# Changing a minibinder against a bacterial MPN domain-containing protein

Target, a bacterial MPN domain-containing protein: MIRLTEKHRREIERHGEEVFPNECCGFLVGDAASGLRSVREVWPATNGRGDSPKNRYIVPPLEVVRAELECRRRGLDVVGYYHSHPNAPARPSSFDREHAWADYSYVIVSVAKGKAESMASWVVSDPDGPFVEETMAESET

Starting binder: NEIKELIIEFIEYAKKAKNEEEARKMLRILKLLFKVAKKNEDDTDEDKEYLKKIKRELKEMEDKYKDRKKFKFR

A model of the two together, with the target as the first chain:
């Protein structure tokens, strides 16, 4: 289960709308305990869509490392990632699955014709297993 | 050499991992750093020895946290 505020949801949606028709991406920062990931901050990231066949990550590798270090300095965790699907459902692609790690939530926002339309969160419980949709709970604060 | 400094700093955090989930996250990040370092390596013997050292550190950490459960990372 992942928990985020309406403010965080709107931040993700706005980012996806602003970069449409390109994909946006970023980090979900907060705390993880007992099967619950609580988002405290949304950190936009650079979309590292390069033309190199070797670089298929949404977020540049060094940016991932710097975010993890910053979280540890602040006593937080990277609990997941988000990205947008322009003109496509909020369901993970094969590319998303190839680059997914266990122990993270993956939030996808569908942006249809420049407007955020739906949002879903996905997890991989096994490095070789499929994505499974998880509950997105709303936090009041 | 920013990459080398990041690897050293991150190894220290990984050694302090408090549980298996944290250790898995750290190992994945270290593997990511290794791929970046390998992509940017010069052809010098010094750089090759440095990467060999990192690969050894990664293997030792993998062995510490799980018998034969290995996470594949591209």

All complexes here are modeled, and all binding outcomes are predicted from them rather than measured.

## The binder's first two helices

How do the binder changes L6M, L32Q and K35A affect recognition of the target?

Result: Predicted recognition suffers. In helix 2, L32 lies against target Y57, P61, V64 and W101, whereas Q32 keeps only P61 and the binder shifts. M6 in helix 1 gains contact, and position 35 stays clear of the target. Putting a polar amide on a hydrophobic patch is the likeliest cost.

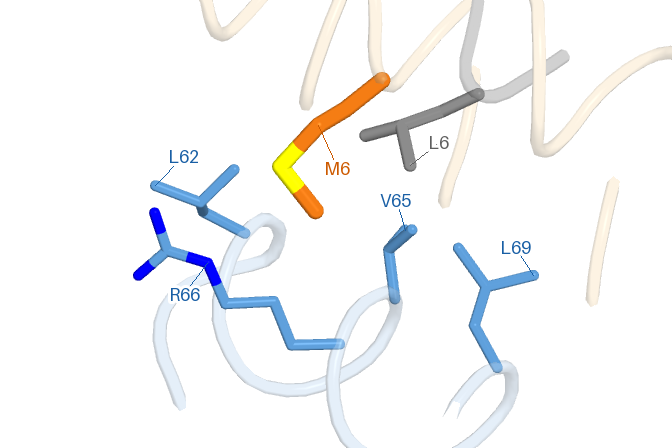
L6M beside target L62, V65, R66 and L69, with the old side chain gray, the new one orange and target residues blue. Dashes in these pictures mark polar contacts in a single prediction; some don't hold up in repeat predictions, and the text doesn't count them.

Before E21V, A37G, R68I and R74P go on the order sheet, do they hurt binding?

Result: No, they are predicted to be essentially neutral. V21 in helix 2 still touches target D103 without facing it with a negative charge, yet no benefit shows. The other changes lie outside the interface.

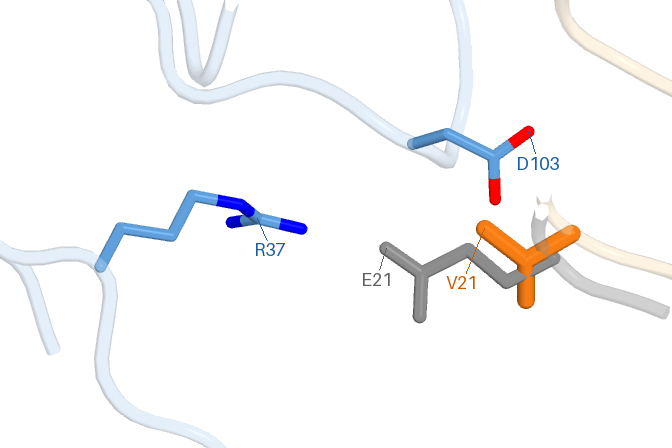
E21V with target R37 and D103.

Would E2V and L6R be a step backward?

Result: Yes, predicted binding worsens. In helix 1, V2 gives up the salt bridge to target R66, and binder E9 loses its bridge to target R73. R6 brings a charge beside hydrophobic target V65 and L69, plausibly a poor match.

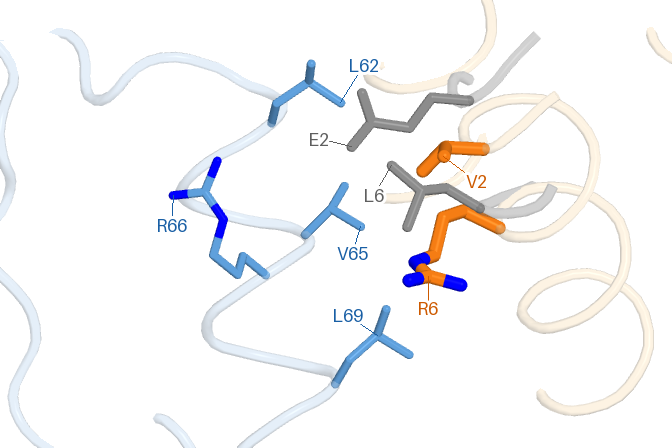
L6R and E2V with target L62, V65, R66 and L69.

## The charged and polar contacts

Do E22D and R24I, both in helix 2, damage binding?

Result: They don't; predicted binding is stable. The shorter D22 keeps the salt bridge to target R72. I24 loses the bridge to target D103, while binder K18 gains one to target D77, perhaps compensating.

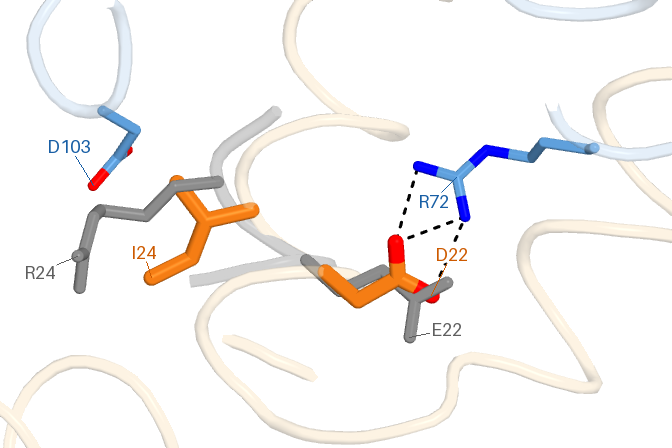
E22D and R24I with target R72 and D103.

Do K25V and R28M disrupt association with the target?

Result: Yes, predicted association is severely disrupted, with no reliable placement of the binder. In the parent sequence, K25 rests against target D103 and Y104, while R28 touches target W101, hydrogen-bonds to the A102 backbone and pairs with D103. Removing both positive charges from this stretch of helix 2 may leave the acidic loop poorly matched.

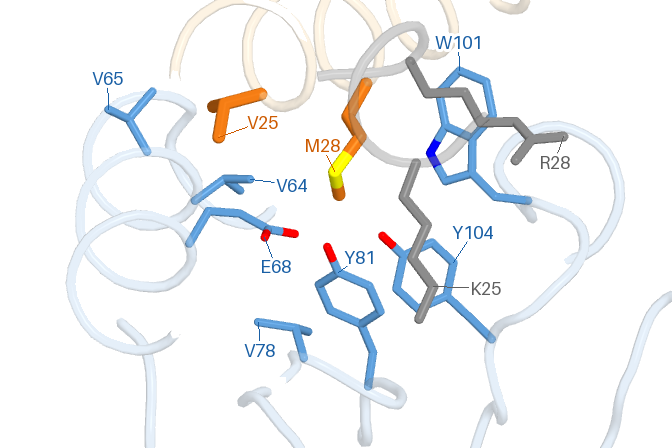
R28M and K25V with target residues including E68, Y81, W101 and Y104.

What is your best estimate: do I3G, E9D, M26A and F73W strengthen, weaken or preserve binding?

Result: They preserve it, by this prediction. Contacts with target L62 and L69 fade at binder positions 3 and 9, and D9 loses the bridge to target R73. A26 leaves target R72, and W73, in the binder's tail, leaves target W101. The binder settles differently, suggesting that these contacts are dispensable.

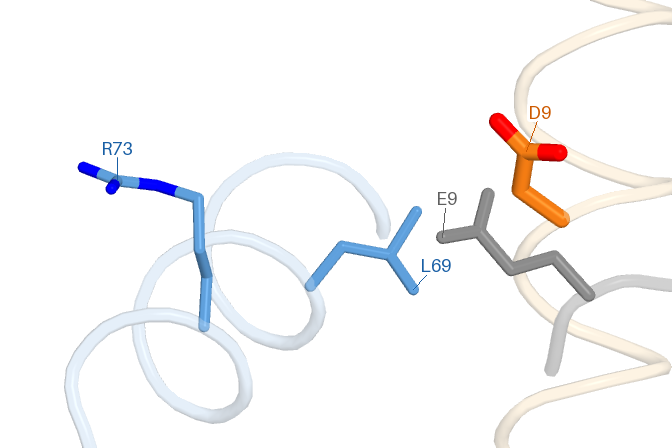
E9D with target L69 and R73.

## The hydrophobic face and its edges

What do L6F, F10Q and I29V do to recognition?

Result: Predicted recognition suffers, and the binder's position becomes uncertain. In the parent sequence, F10 covers target E68 and L69, and I29 meets target V65 and E68. A polar Q10 and a smaller V29 could thin this cover, while F6 adds bulk nearby; their effects cannot be separated.

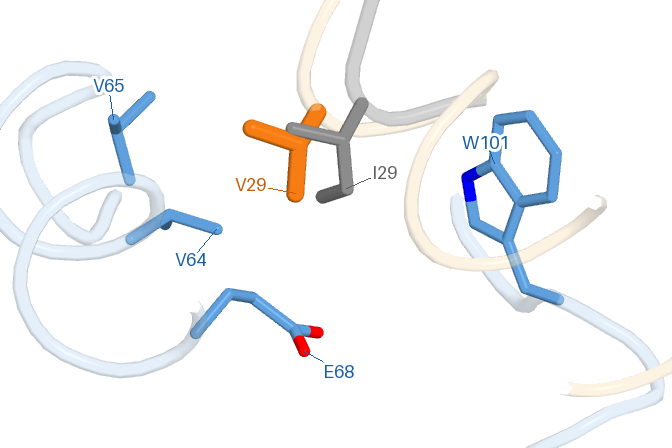
I29V with target V64, V65, E68 and W101.

Before ordering E2L, E9R, K25Y and F73L, should I expect them to hurt binding?

Result: Yes, predicted binding suffers badly, and no dependable complex emerges. The changes remove the acidic partners of target R66 and R73 and the aromatic ring beside target W101. As in the K25V design, binder position 25 also loses its charge near target D103, a shared suspect.

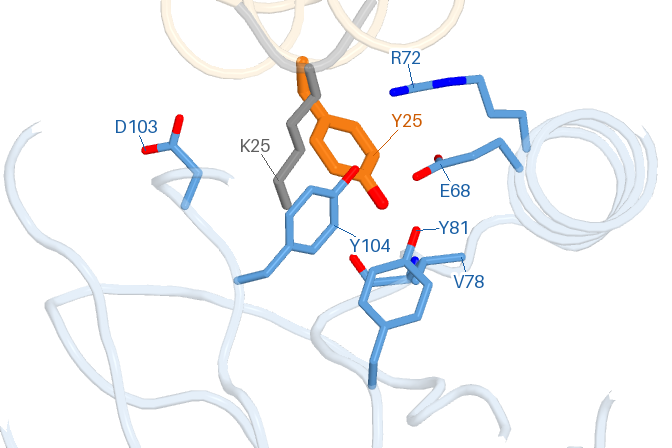
K25Y laid onto the parent sequence's pose, with target residues including E68, V78, D103 and Y104.

Would E2R, I3L and L33F set the binder back?

Result: No, the prediction is more like standing still. R2 forfeits the bridge to target R66, L3 only grazes target L62, and F33 in helix 2 retains target V65. The R66 bridge thus looks optional, which points toward L6R as the problem in the earlier E2V design.

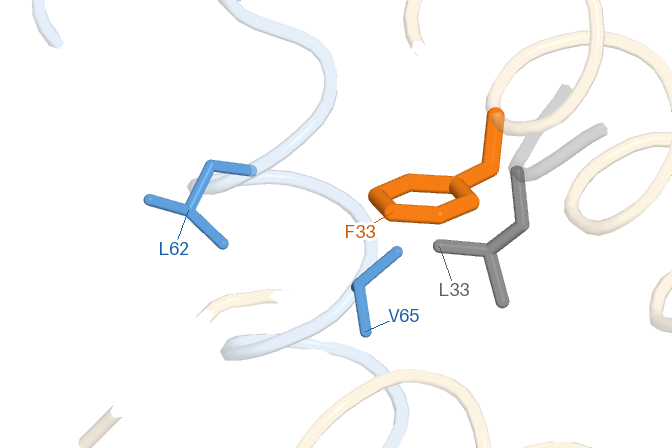
L33F with target L62 and V65.

Do I29W and F73W damage binding?

Result: They do; predicted binding falls sharply, without a credible binding arrangement. F73W was tolerated in an earlier design, so suspicion falls on W29, whose large ring may not fit where isoleucine meets target V65 and E68.

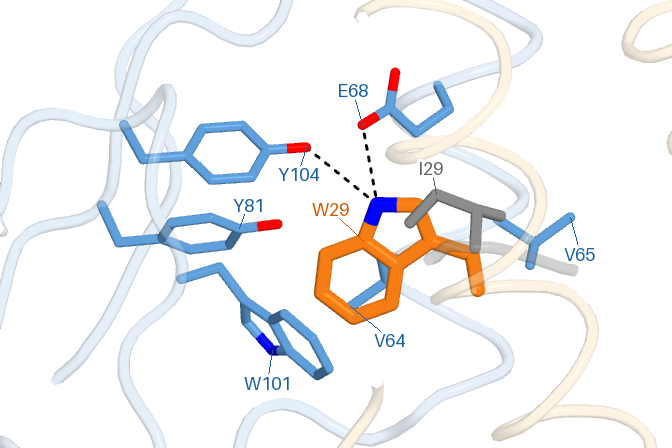
I29W with target residues including V64, V65, E68 and W101.

Do E21L and M26V disrupt association?

Result: No, predicted association is about the same. L21 keeps touching target D103, and V26 only brushes target R72, where methionine made fuller contact. Neither the charge at binder position 21 nor the long side chain at 26 seems necessary.

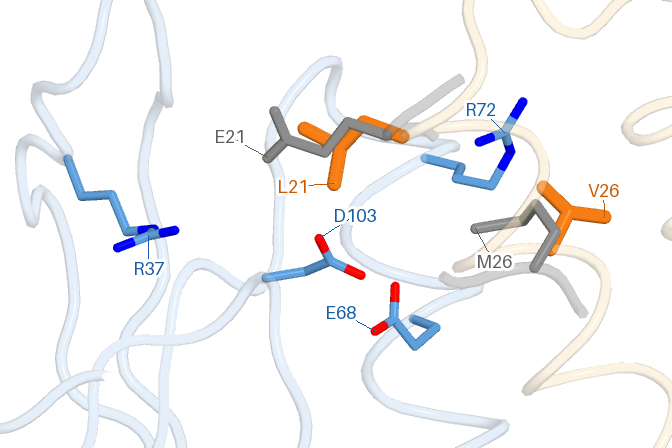
E21L and M26V with target R37, E68, R72 and D103.

Would you estimate that L6F and L32V strengthen, weaken or preserve binding?

Result: They greatly weaken it, by this prediction, leaving the complex poorly defined. Valine is hydrophobic but may be too short to replace leucine against target Y57, P61, V64 and W101. F6, present in another weakened design, may instead crowd target V65 and its neighbors.

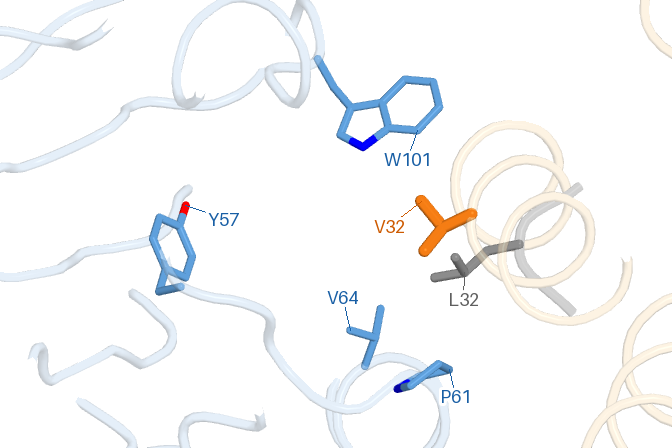
L32V with target Y57, P61, V64 and W101.

## Helix 2 and its neighbors, from target R72 to W101

How do E22D and M26T affect recognition?

Result: Predicted recognition improves, and this design becomes the parent sequence. D22 keeps the salt bridge to target R72, T26 adds a hydrogen bond to it, and binder F10 now lies against it too. Alanine and valine at 26 appeared in neutral designs, as did D22, so threonine's hydroxyl plausibly helps, though it is not tested alone.

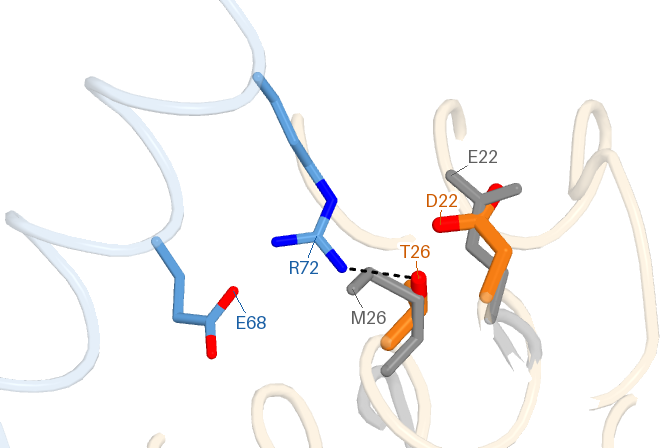
E22D and M26T with target E68 and R72.

Before I order L32K, L33I and V36P, do they hurt binding?

Result: Yes, predicted binding suffers greatly, with no trustworthy placement. In the parent sequence, these positions meet target V64, V65 and L62, respectively. Lysine brings charge to that hydrophobic strip, and proline may distort helix 2; either could explain the loss.

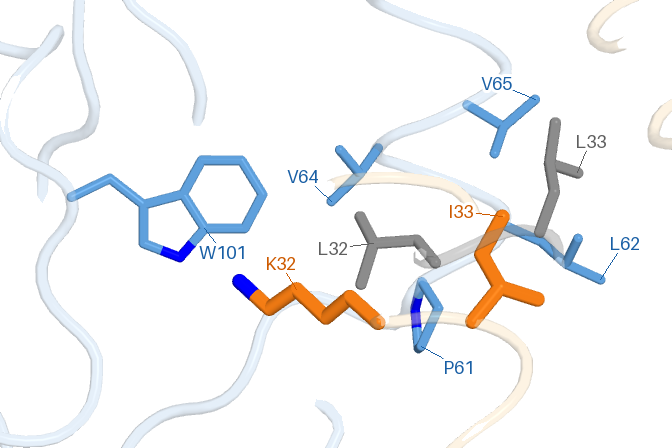
L32K and L33I with target P61, L62, V64, V65 and W101.

Would E2D, E21A and R28E be a step backward?

Result: No, predicted binding holds roughly level. D2 loses target R66, and A21 scarcely reaches target D103. E28 gives up hydrogen bonds to target Y81 and Y104 but still touches W101. Tolerance of this charge reversal suggests that K25V mattered more than R28M earlier.

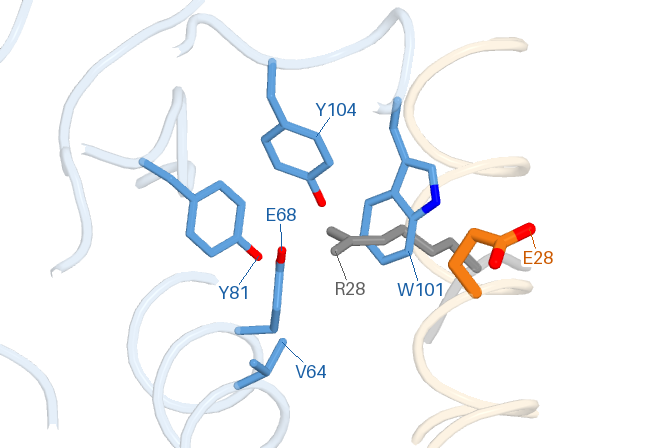
R28E with target V64, E68, Y81, W101 and Y104.

Do I8R, E9I and K25R damage binding?

Result: They don't; predicted binding improves, and all three join the parent sequence. K25 hydrogen-bonded to the target V78 backbone; R25 bonds to the target D103 backbone and forms a salt bridge with target D77, despite nearby target R37. In helix 1, R8 makes no lasting contact and I9 loses the bridge to target R73. Arginine's reach and broad charged group at 25 are the likeliest benefit.

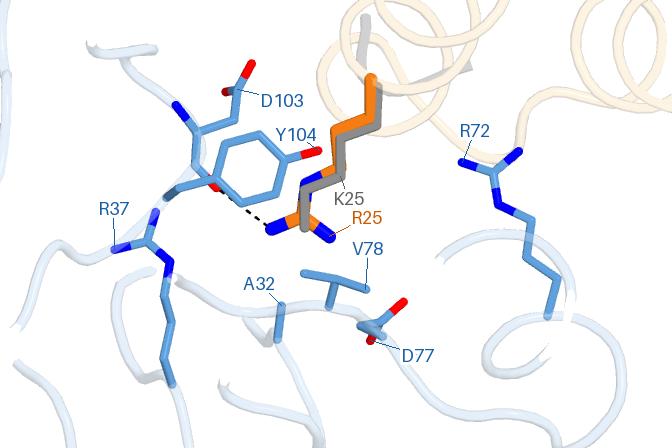
K25R with target residues including R37, D77, V78, D103 and Y104.

Do F10M and I29R disrupt association?

Result: Yes, predicted association is heavily disrupted, and the model cannot place the binder reliably. In the parent sequence, F10 spans target V65, E68, L69 and R72, with I29 alongside on V65 and E68. Losing the ring and inserting a long, charged side chain probably spoils this close fit.

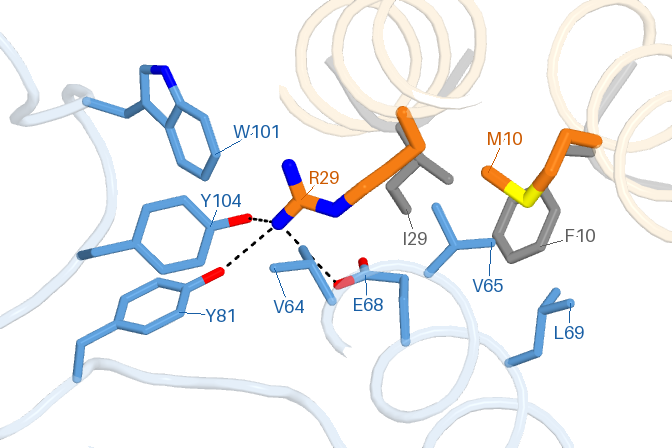
I29R and F10M with target residues including V64, V65, E68 and L69.

What is your estimate for A23G, R28N, L33A and R74K: stronger, weaker or preserved binding?

Result: Stronger, by this prediction, and all four are kept. N28 retains target W101 but drops the hydrogen bonds to target Y81 and Y104. A33 still touches target V65, and binder I9 sits more firmly against target L69. G23 and K74 lie outside the interface. The contacts do not clearly explain the gain.

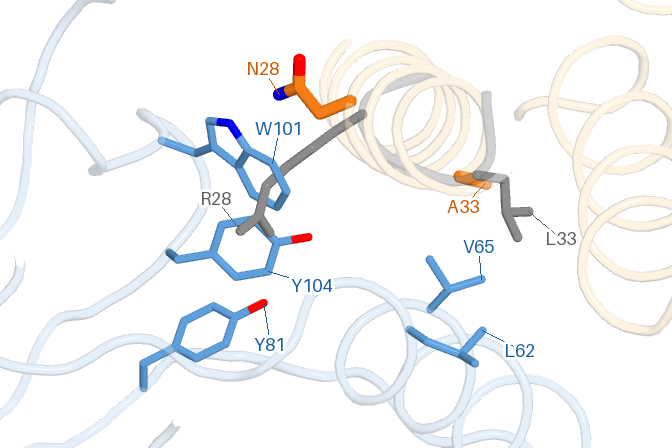
R28N and L33A with target L62, V65, Y81, W101 and Y104.

## The whole interface

This last design is the best overall, with a confidently modeled interface and far better predicted binding than the start.

Final binder: NEIKELIRIFIEYAKKAKNEEDGRRTLNILKLAFKVAKKNEDDTDEDKEYLKKIKRELKEMEDKYKDRKKFKFK

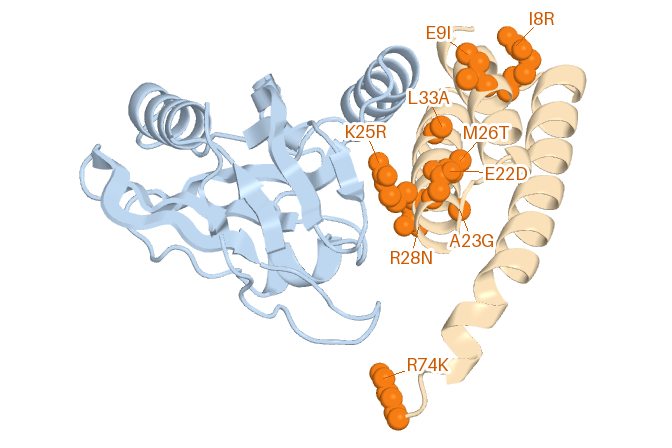
The final complex, with the target pale blue, the binder pale orange and side chains that differ from the start as orange spheres.

The predictions favor a hydrophobic face of binder L6, F10, I29 and L32 against the target helix running from P61 to R72. Every design that changes one of these is predicted to bind less well, although each includes other changes.

Beside that face, they favor arginine at binder position 25, which in the final model pairs with target E68 and D77 and hydrogen-bonds to the V78 backbone. Target R72 is well served by an acid at binder position 22 and a small hydrogen-bonding threonine at 26. Binder positions 2, 3, 21, 28 and 33 are more forgiving, with asparagine at 28 and alanine at 33 sufficing.

The predictions argue against polar or charged replacements on the hydrophobic face, resizing its side chains, and removing the positive charge at 25. Proline at 36 is also best treated as suspect.